Q: What surface of the target does this antibody Fv cover?

A: It covers a mostly helical surface of an ECF-subfamily RNA polymerase sigma-24 subunit from Actinomycetes, where alanines and leucines lie among glutamates and many arginines.

Q: Here is the target sequence: MDGQARLEEFADYAAARQSHLKRTAFLLCGDWHEAQDLTQTALLNLCKAWPRAKRADSIDAYAQKTLINAYLGGRRKRIREREVHAAVAVTATPFAREDQPDLRLALLAALAELPPRGRAVVVLRFWADFSIEATAAALECSTGNVKSHSSRALVRLRELLGDSLADFEYSREGGQR

And here is the starting Fv: VH: EVQLVESGGGLIQPGGSLRLSCVVSGFDFRYTVMSWIRQAPGKGLEWVSVIYIANPTKYADSVKGRFTISRDSSQNTLYLQMNSLRAEDTAVYYCARSNRVLDAWGQGTLVTVSS VL: DIQMTQSPSPLSASVGDRVTITCQASQDIDDELNWYQQKPGKAPKLLIHDADILEAGVPSRFSGSGSGTDFTFTISSLQPEDIATYYCQQDYTLPGTFGGGTKVEIK

Predicted complex (target, then binder):
């Protein structure tokens, strides 16, 4: 493959999808600065793997997996900074839905209370819409492990949010148009 | 800079009531999980109560029905209302912030329940 | 409730010694275990979370390891300022439960 042509194809994909990847990164990190850094790391890794990514059944799924793997690989360093950045991120979040701003802020805070692997499972399953099997493949674990982490994470989210969790699921589905 | 400062401890008779306060600064208190943890003299740490992001609450069985956790986000203050106090409630009471883990603690306030 | 069992308790050691404290959970808690230091008359302080991640500003002589049910906290070279009681805590289920503590003293 011509190196110039490869770079142009990748650059076009990145321009089209960078915002969605950054939103996924923000749900994982809880901080826009860390989300930007994570997104750039994921895009660098995707660029390196571009010939393989083009051959995948879904380039978008490949990109999401690349982002999640970068997140889990780097989580040990990022946790120490979240107390300051989480407060800033909550107040500065530019999500499109205006009808439930307190629900969005509460959900972001709740995701930040999940352990990193459980958070990744929830984001892949419910934001990125991965199947249980696709999530297991992406996280290199069993489907039973995905079900276990998903179940524990949903119990934790109900404890953190109470009845508001059902309202968020409806609001998230409506807001994706 | 995160700070948590407890107050309201003191000497009280069995059956009495006290309200503890924890004034916080340096973080967005509105959407933060907060806990009360206590330590009886010479003993280990015991979780007492938690208030979650959307204000659901949970209590240790030993205090359920007697203690109430609440917060006033406009005052940056967490409260623990303690009613029907017993001798076994004698402890230093800490407030603590959860940022997934209990990463910030106050200095504690002593509650002594004695005849 | 998940029970957390610490050993030894108490522990005496000399300055410069390697100190090891163990914590055992009554069930598999993955890596969701934290370590706290409480110096006499002071509030607890988080040192390590998720079994082996040092909190910011914690000296590198402190380390943690383990997963599942068996966890280890290590001070590679004991210093006089490390005299404290050390607690493990699981946060696999809420509310998190604490171990009984290990008081570390200088011989």
């Amino acid at each position: 493959m011509d190196g110039q042509a490869r770079l142009e194809e990748f650059a076009d994909y990145a321009a089209a999808r960078q915002s969605h990847l950054k939103r996924t990164a923000f749900l994982l990190c809880g901080d826009w600065h860390e989300a930007q850094d994570l997104t750039q790391t994921a895009l660098l890794n995707l660029c390196k793997a571009w010939p393989r990514a083009k051959r995948a059944d879904s380039i978008d799924a490949y990109a999401q997996k690349t982002l999640i793997n970068a997140y889990l690989g780097g989580r040990r360093k990022r946790i120490r900074e979240r107390e300051v950045h989480a407060a800033v991120a909550v107040t500065a979040t530019p999500f499109a839905r205006e009808d439930q701003p307190d629900l969005r802020l509460a959900l972001l805070a709740a995701l930040a209370e999940l352990p990193p692997r459980g958070r990744a499972v929830v984001v892949l399953r419910f934001w990125a819409d991965f199947s249980i099997e696709a999530t297991a493949a992406a996280l290199e674990c069993s489907t039973g492990n995905v079900k276990s982490h998903s179940s524990r994470a949903l119990v934790r989210l109900r404890e953190l949010l109470g009845d508001s969790l059902a309202d968020f699921e409806y609001s998230r589905e409506g807001g994706q148009r | 800079e995160v700070q948590l400062v407890e107050s309201g401890g003191g000497l009280i008779q069995p059956g009495g009531s006290l309200r503890l306060s924890c004034v916080v600064s340096g973080f967005d208190f509105r959407y933060t999980v907060m806990s009360w943890i206590r330590q009886a003299p010479g003993k280990g740490l015991e979780w007492v109560s938690v208030i979650y992001i959307a204000n659901p609450t949970k209590y240790a069985d030993s205090v359920k029905g007697r203690f109430t956790i609440s917060r006033d986000s406009s005052q940056n203050t967490l409260y623990l209302q303690m009613n029907s106090l017993r001798a076994e409630d004698t402890a230093v009471y800490y407030c603590a912030r959860s940022n997934r883990v209990l990463d910030a603690w106050g200095q504690g306030t002593l509650v002594t329940v004695s005849s | 409730d998940i029970q957390m069992t610490q050993s030894p308790s108490p522990l005496s050691a000399s300055v410069g010694d390697r100190v090891t404290i163990t914590c055992q959970a009554s069930q598999d808690i993955d890596d969701e275990l934290n370590w706290y230091q409480q110096k006499p008359g002071k509030a607890p302080k988080l040192l390590i979370h998720d079994a082996d991640i040092l909190e910011a500003g914690v000296p590198s002589r402190f380390s943690g390891s383990g997963s599942g049910t068996d966890f280890t906290f290590t001070i590679s070279s004991l210093q006089p300022e490390d005299i404290a009681t050390y607690y493990c805590q699981q946060d696999y289920t809420l509310p998190g439960t604490f171990g009984g503590g290990t008081k570390v003293e200088i011989k």

How should I read the comparisons?

A: H: and L: mark the antibody's heavy and light chains, and unprefixed residues are the target's. Numbering is sequential along each chain. Each candidate is compared with the parent sequence, the best design so far, and succeeds it only by coming out ahead. All structures and binding changes are computational predictions, not observations.

Q: What does L:Glu32Phe do in CDR-L1?

A: It comes out behind in the prediction. The glutamate rests against Pro115 and forms a salt bridge with Arg152. Phenylalanine cannot pair with that charge, a plausible cost, but its modelled pose is too uncertain to describe new contacts.

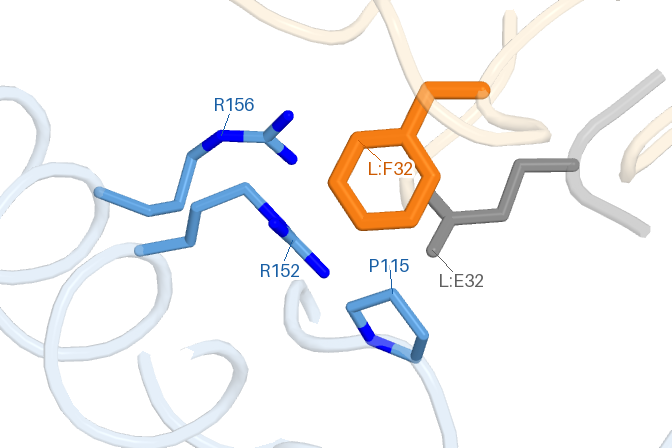
L:Glu32Phe is shown with the old side chain gray, the new one orange, and target residues Pro115, Arg152 and Arg156 blue. Dashes in these pictures mark polar contacts in a single prediction; some don't hold up in repeat predictions, and the text doesn't count them.

Q: And H:Asp28Pro in CDR-H1?

A: The prediction is level with the parent sequence. Aspartate only grazes Ala87 and Val90, and proline makes no lasting contact, so little seems to be at stake.

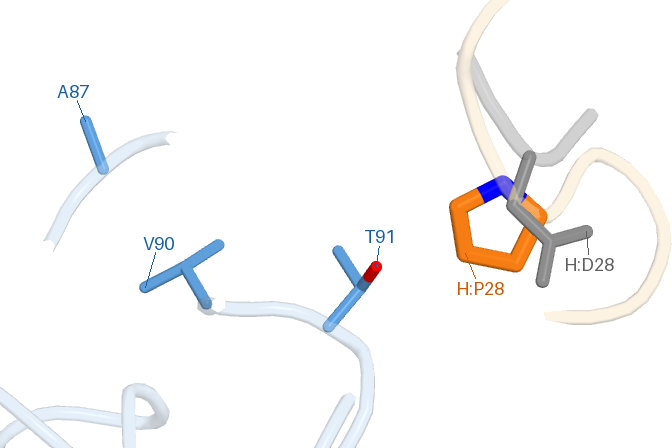
H:Asp28Pro is shown near Ala87, Val90 and Thr91.

Q: What about H:Ser98Arg in CDR-H3?

A: This candidate comes out far ahead in the prediction and becomes the parent sequence. Serine hydrogen-bonds to Glu113, whereas arginine lies against it and forms a salt bridge. That pairing apparently outweighs the nearby positive charge of Arg156 and the loss of contacts from L:His49 to Ile79 and L:Ala56 to Arg80.

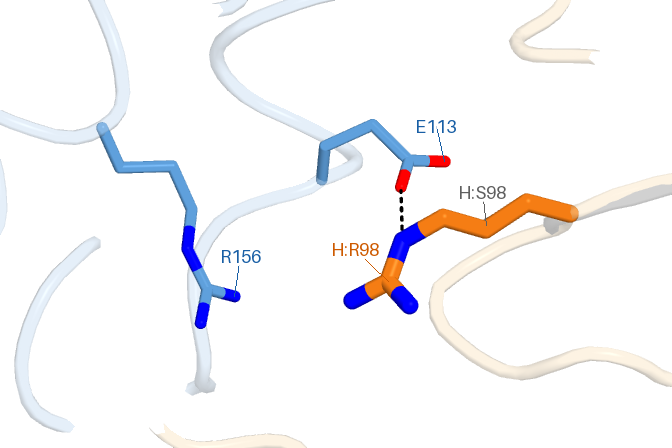
H:Ser98Arg is shown with Glu113 and Arg156.

Q: How does L:Asp91Gly fare in CDR-L3?

A: It comes out about even. Both residues hydrogen-bond to Arg156 through their backbone, which may make the side chain dispensable.

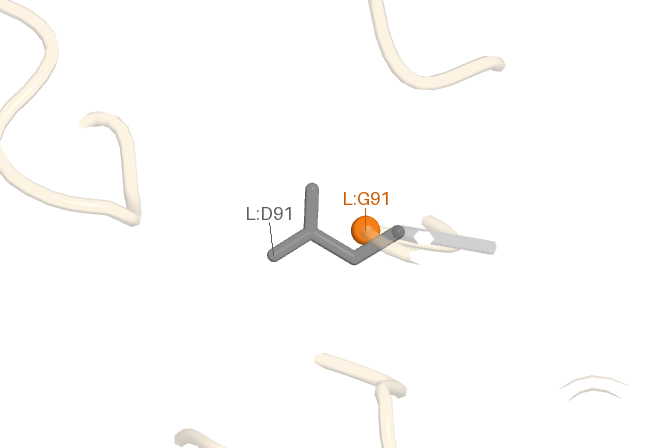
L:Asp91Gly is shown with no target residue near enough to draw.

Q: And L:Asp50Glu in CDR-L2?

A: The prediction hardly moves. Aspartate has no stable contact in this parent sequence, and the longer glutamate merely brushes Pro116. Elsewhere, H:Arg100 gains a hydrogen bond to the Leu114 backbone while H:Val33 leaves Glu113.

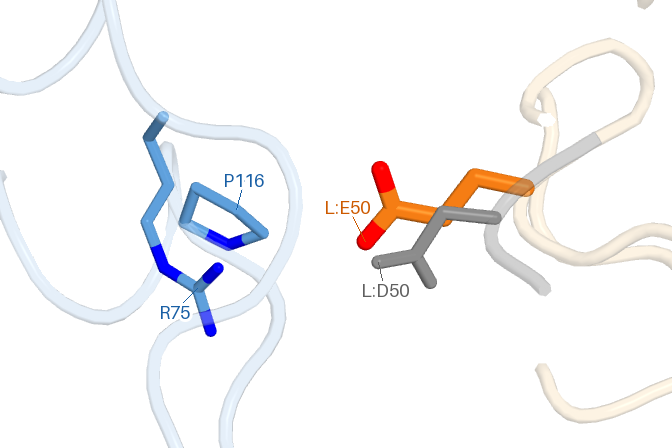
L:Asp50Glu is shown with Arg75 and Pro116.

Q: What if H:Ile53Leu in CDR-H2 comes with L:Leu54Trp in CDR-L2?

A: The pair comes out behind in the prediction. H:Leu53 keeps Ala109, Ala110 and Leu160, including the backbone hydrogen bond, but trades Ala106 for Leu161. L:Trp54 only skims Ile79, much as leucine skims Arg78 and Ile79, and H:Val33 loses Glu113. Isoleucine's branching may fit the nonpolar patch better, but neither replacement is tested alone.

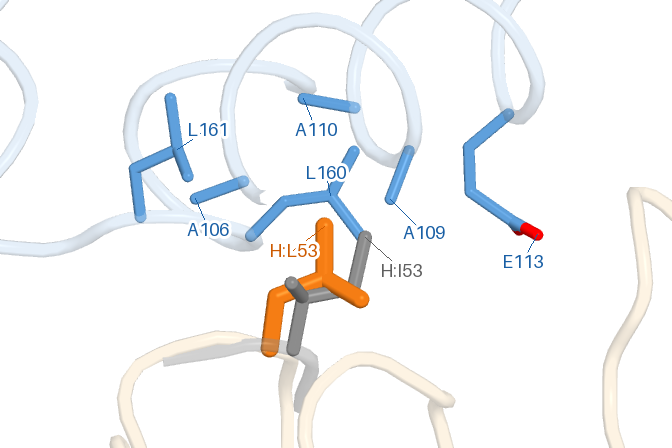
H:Ile53Leu is shown among Ala106, Ala109, Ala110, Leu160 and Leu161.

Q: How about H:Arg97Gly in CDR-H3 with L:Leu94Phe in CDR-L3?

A: In the prediction, this candidate falls behind. Glycine gives up a faint contact with Val84, and phenylalanine exchanges leucine's packing against Arg156 and Leu160 for a glancing touch on Glu159. The pose shifts and H:Arg98 loses its salt bridge to Glu113. That may outweigh new hydrogen bonds elsewhere, though either replacement could be responsible.

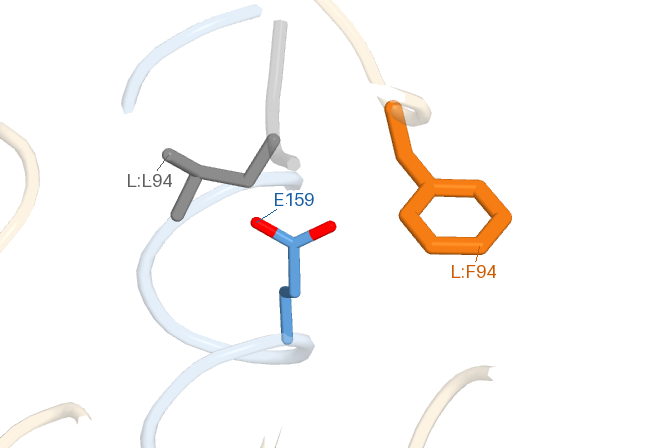
L:Leu94Phe is shown near Glu159, with the old binder overlaid on the new pose.

Q: What happens with H:Tyr31Phe in CDR-H1?

A: It comes out level. The hydrogen bond to Asp102 goes with the hydroxyl, but the ring still covers Leu105 and Ala106, suggesting that the bond adds little.

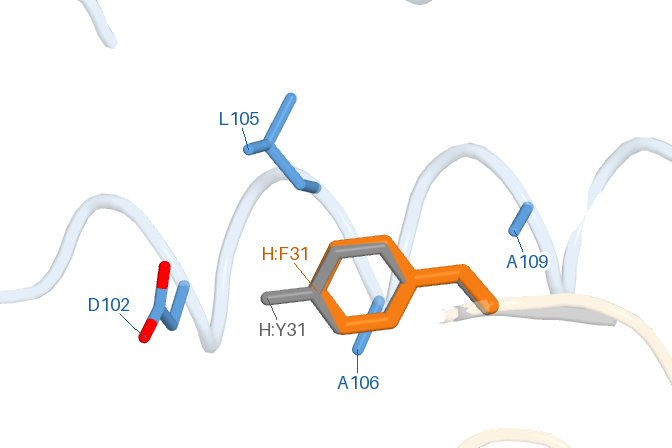
H:Tyr31Phe is shown with Asp102, Leu105 and Ala106.

Q: And H:Pro56Asn in CDR-H2 with H:Arg100Tyr in CDR-H3?

A: Together they come out ahead in the prediction, and both are carried forward. Asparagine hydrogen-bonds to the Glu159 backbone, which proline only grazes. H:Arg100 sits near the like charges of Arg75, Arg119 and Arg156; tyrosine removes that likely repulsion, keeps the contacts with Glu113 and Pro115, and adds Leu114. This comparison cannot divide the credit.

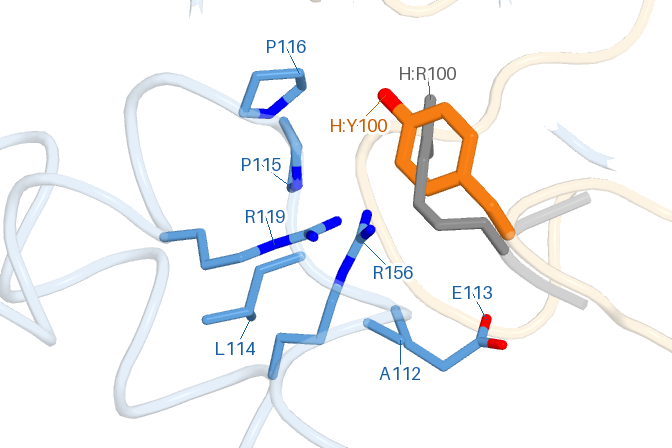
H:Arg100Tyr is shown with Glu113, Leu114, Pro115, Arg119 and Arg156.

Q: What does H:Ala54Met do in CDR-H2?

A: The prediction is about unchanged. Methionine keeps Leu161 and reaches Pro101 and Ser164, but the pose shifts and alanine's backbone hydrogen bond with Leu160 is lost. The gains and losses may cancel.

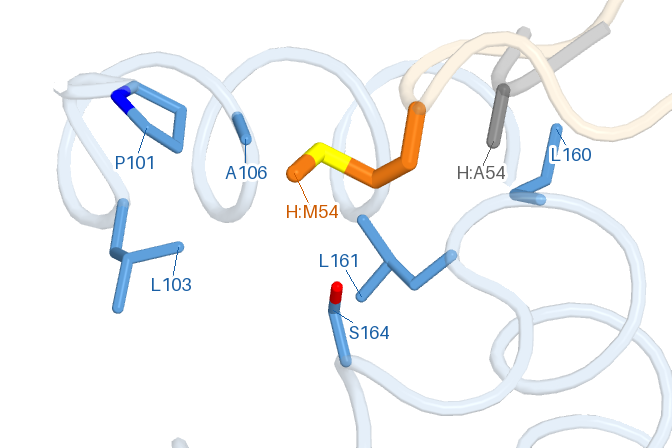
H:Ala54Met is shown with Pro101, Leu160, Leu161 and Ser164.

Q: And L:Tyr92Phe in CDR-L3?

A: It roughly ties with the parent sequence. A hydrogen bond to Arg152 disappears, while the ring's packing there and the backbone bond to Arg156 remain and appear sufficient.

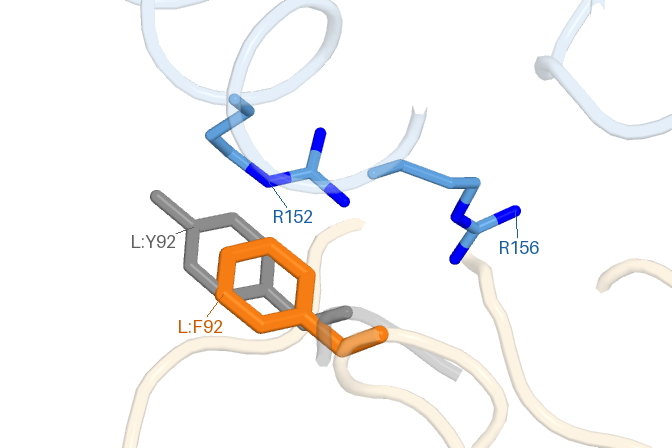
L:Tyr92Phe is shown with Arg152 and Arg156.

Q: What about H:Arg98Ser with L:Thr93Asn in CDR-L3?

A: This combination comes out behind in the prediction. Serine offers Glu113 a hydrogen bond in place of the salt bridge and packing, and asparagine loses threonine's slight touch on Arg156. The pose shifts, and L:Leu94 also leaves Arg156. Given the earlier single replacement at H:98, losing arginine is the likelier cause.

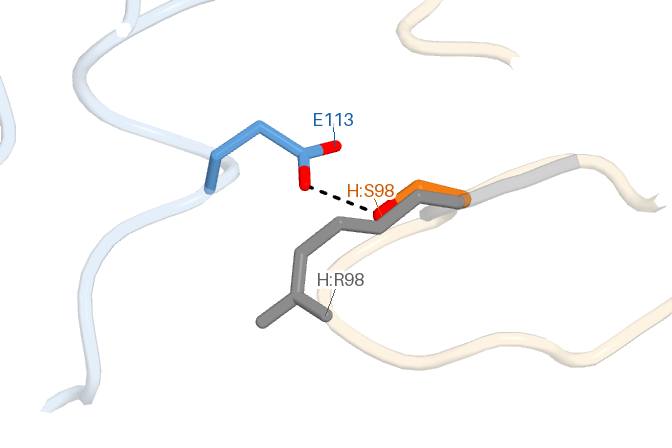
H:Arg98Ser is shown beside Glu113, with the old binder overlaid on the new pose.

Q: How does the framework replacement L:His49Gln fare?

A: It comes out ahead in the prediction and joins the parent sequence. Histidine scarcely reaches Arg78, whereas glutamine settles against Ile79. In the shifted pose, L:Ile53 also meets Ile79, L:Leu54 rests on Arg80, and the L:Glu55 backbone hydrogen-bonds to Arg80. The benefit may come from seating this whole stretch more closely.

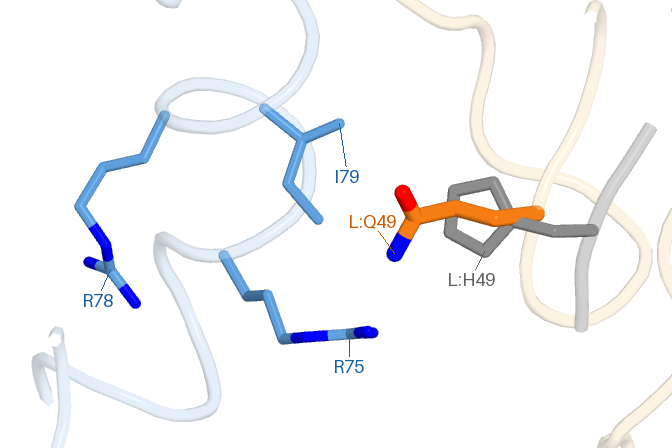
L:His49Gln is shown with Arg75, Arg78 and Ile79.

Q: And L:Leu94Asp?

A: It comes out even in the prediction. Aspartate gives up leucine's packing against Arg156 and approaches the like-charged Glu159. H:Arg98 loses its packing on Glu113 but keeps the salt bridge. New contacts from H:Val33 to Glu113 and a hydrogen bond from H:Tyr52 to Glu159 may compensate.

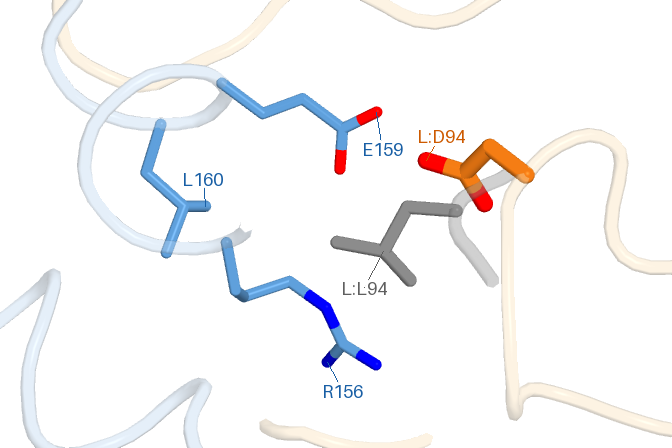
L:Leu94Asp is shown with Arg156, Glu159 and Leu160.

Q: What of H:Arg98His with its neighbour H:Asn99Leu?

A: The prediction puts them behind. Histidine, usually neutral, hydrogen-bonds to Glu113 without a salt bridge, and L:Leu94 loses Arg156. Either residue at H:99 makes only marginal contact, which points toward the loss of arginine without proving it.

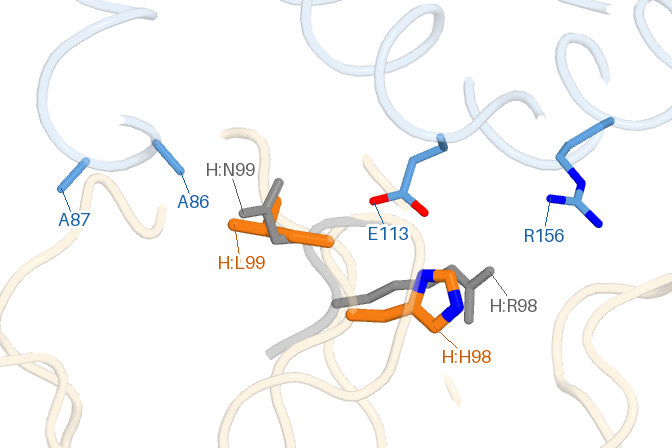
H:Arg98His and H:Asn99Leu are shown with Ala86, Ala87, Glu113 and Arg156.

Q: What does H:Tyr100Arg do alone?

A: It comes out behind in the prediction. Arginine retains Glu113 and Pro115, but loses Leu114 and brings positive charge back beside Arg119 and Arg156. Because H:Asn56 stays, this isolates a predicted benefit of tyrosine, probably from better packing and less repulsion.

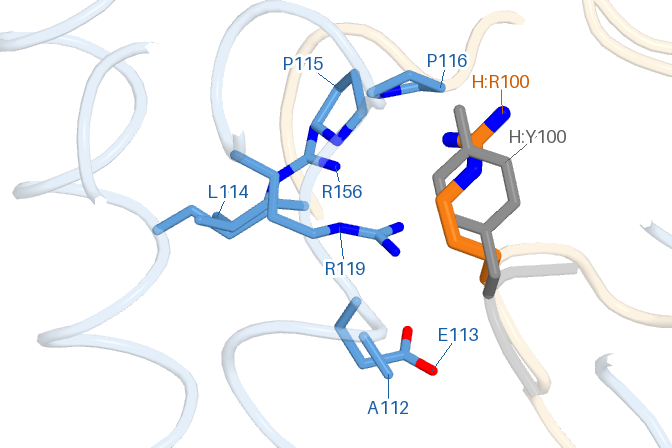
H:Tyr100Arg is shown with Glu113, Leu114, Pro115, Arg119 and Arg156.

Q: And H:Tyr52Met in CDR-H2?

A: The two come out about level. Tyrosine lies against Glu159 and Leu160, while methionine keeps only Leu160, so that nonpolar contact may be enough.

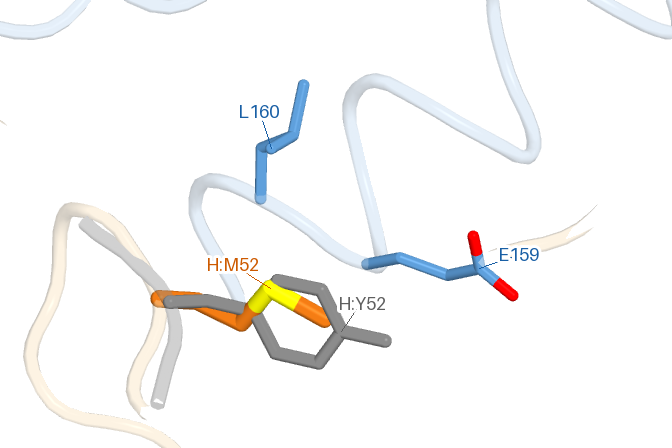
H:Tyr52Met is shown with Glu159 and Leu160.

Q: Which design is best overall?

A: The one carrying H:Pro56Asn, H:Ser98Arg, H:Arg100Tyr and L:His49Gln comes out far ahead of the start in the prediction, with a confidently modelled interface. Its sequence is: VH: EVQLVESGGGLIQPGGSLRLSCVVSGFDFRYTVMSWIRQAPGKGLEWVSVIYIANNTKYADSVKGRFTISRDSSQNTLYLQMNSLRAEDTAVYYCARRNYVLDAWGQGTLVTVSS VL: DIQMTQSPSPLSASVGDRVTITCQASQDIDDELNWYQQKPGKAPKLLIQDADILEAGVPSRFSGSGSGTDFTFTISSLQPEDIATYYCQQDYTLPGTFGGGTKVEIK

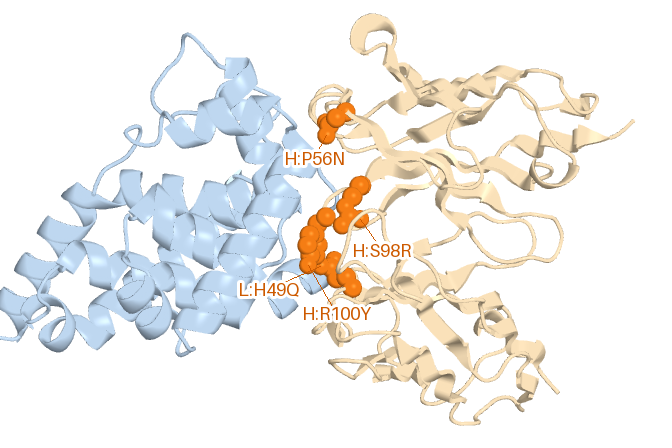
The whole final complex shows the target in pale blue, the binder in pale orange, and side chains that differ from the start as orange spheres.

Q: So what does this target want from a binder?

A: The predictions favor carefully placed charge: arginine at H:98 to pair with Glu113, but neutral tyrosine at H:100, where Leu114 and Pro115 lie near target arginines. They also favor glutamate at L:32 facing Arg152 and Arg156, and glutamine at L:49 against Ile79. Less certainly, they support isoleucine at H:53 on the alanine and leucine patch, while the separate value of H:Asn56 is unknown.

They tolerate losing the hydroxyl at H:31 or L:92, and the added reach of methionine at H:54 brings no clear gain. They disfavor phenylalanine at L:32, arginine at H:100, and changes that break the salt bridge between H:Arg98 and Glu113.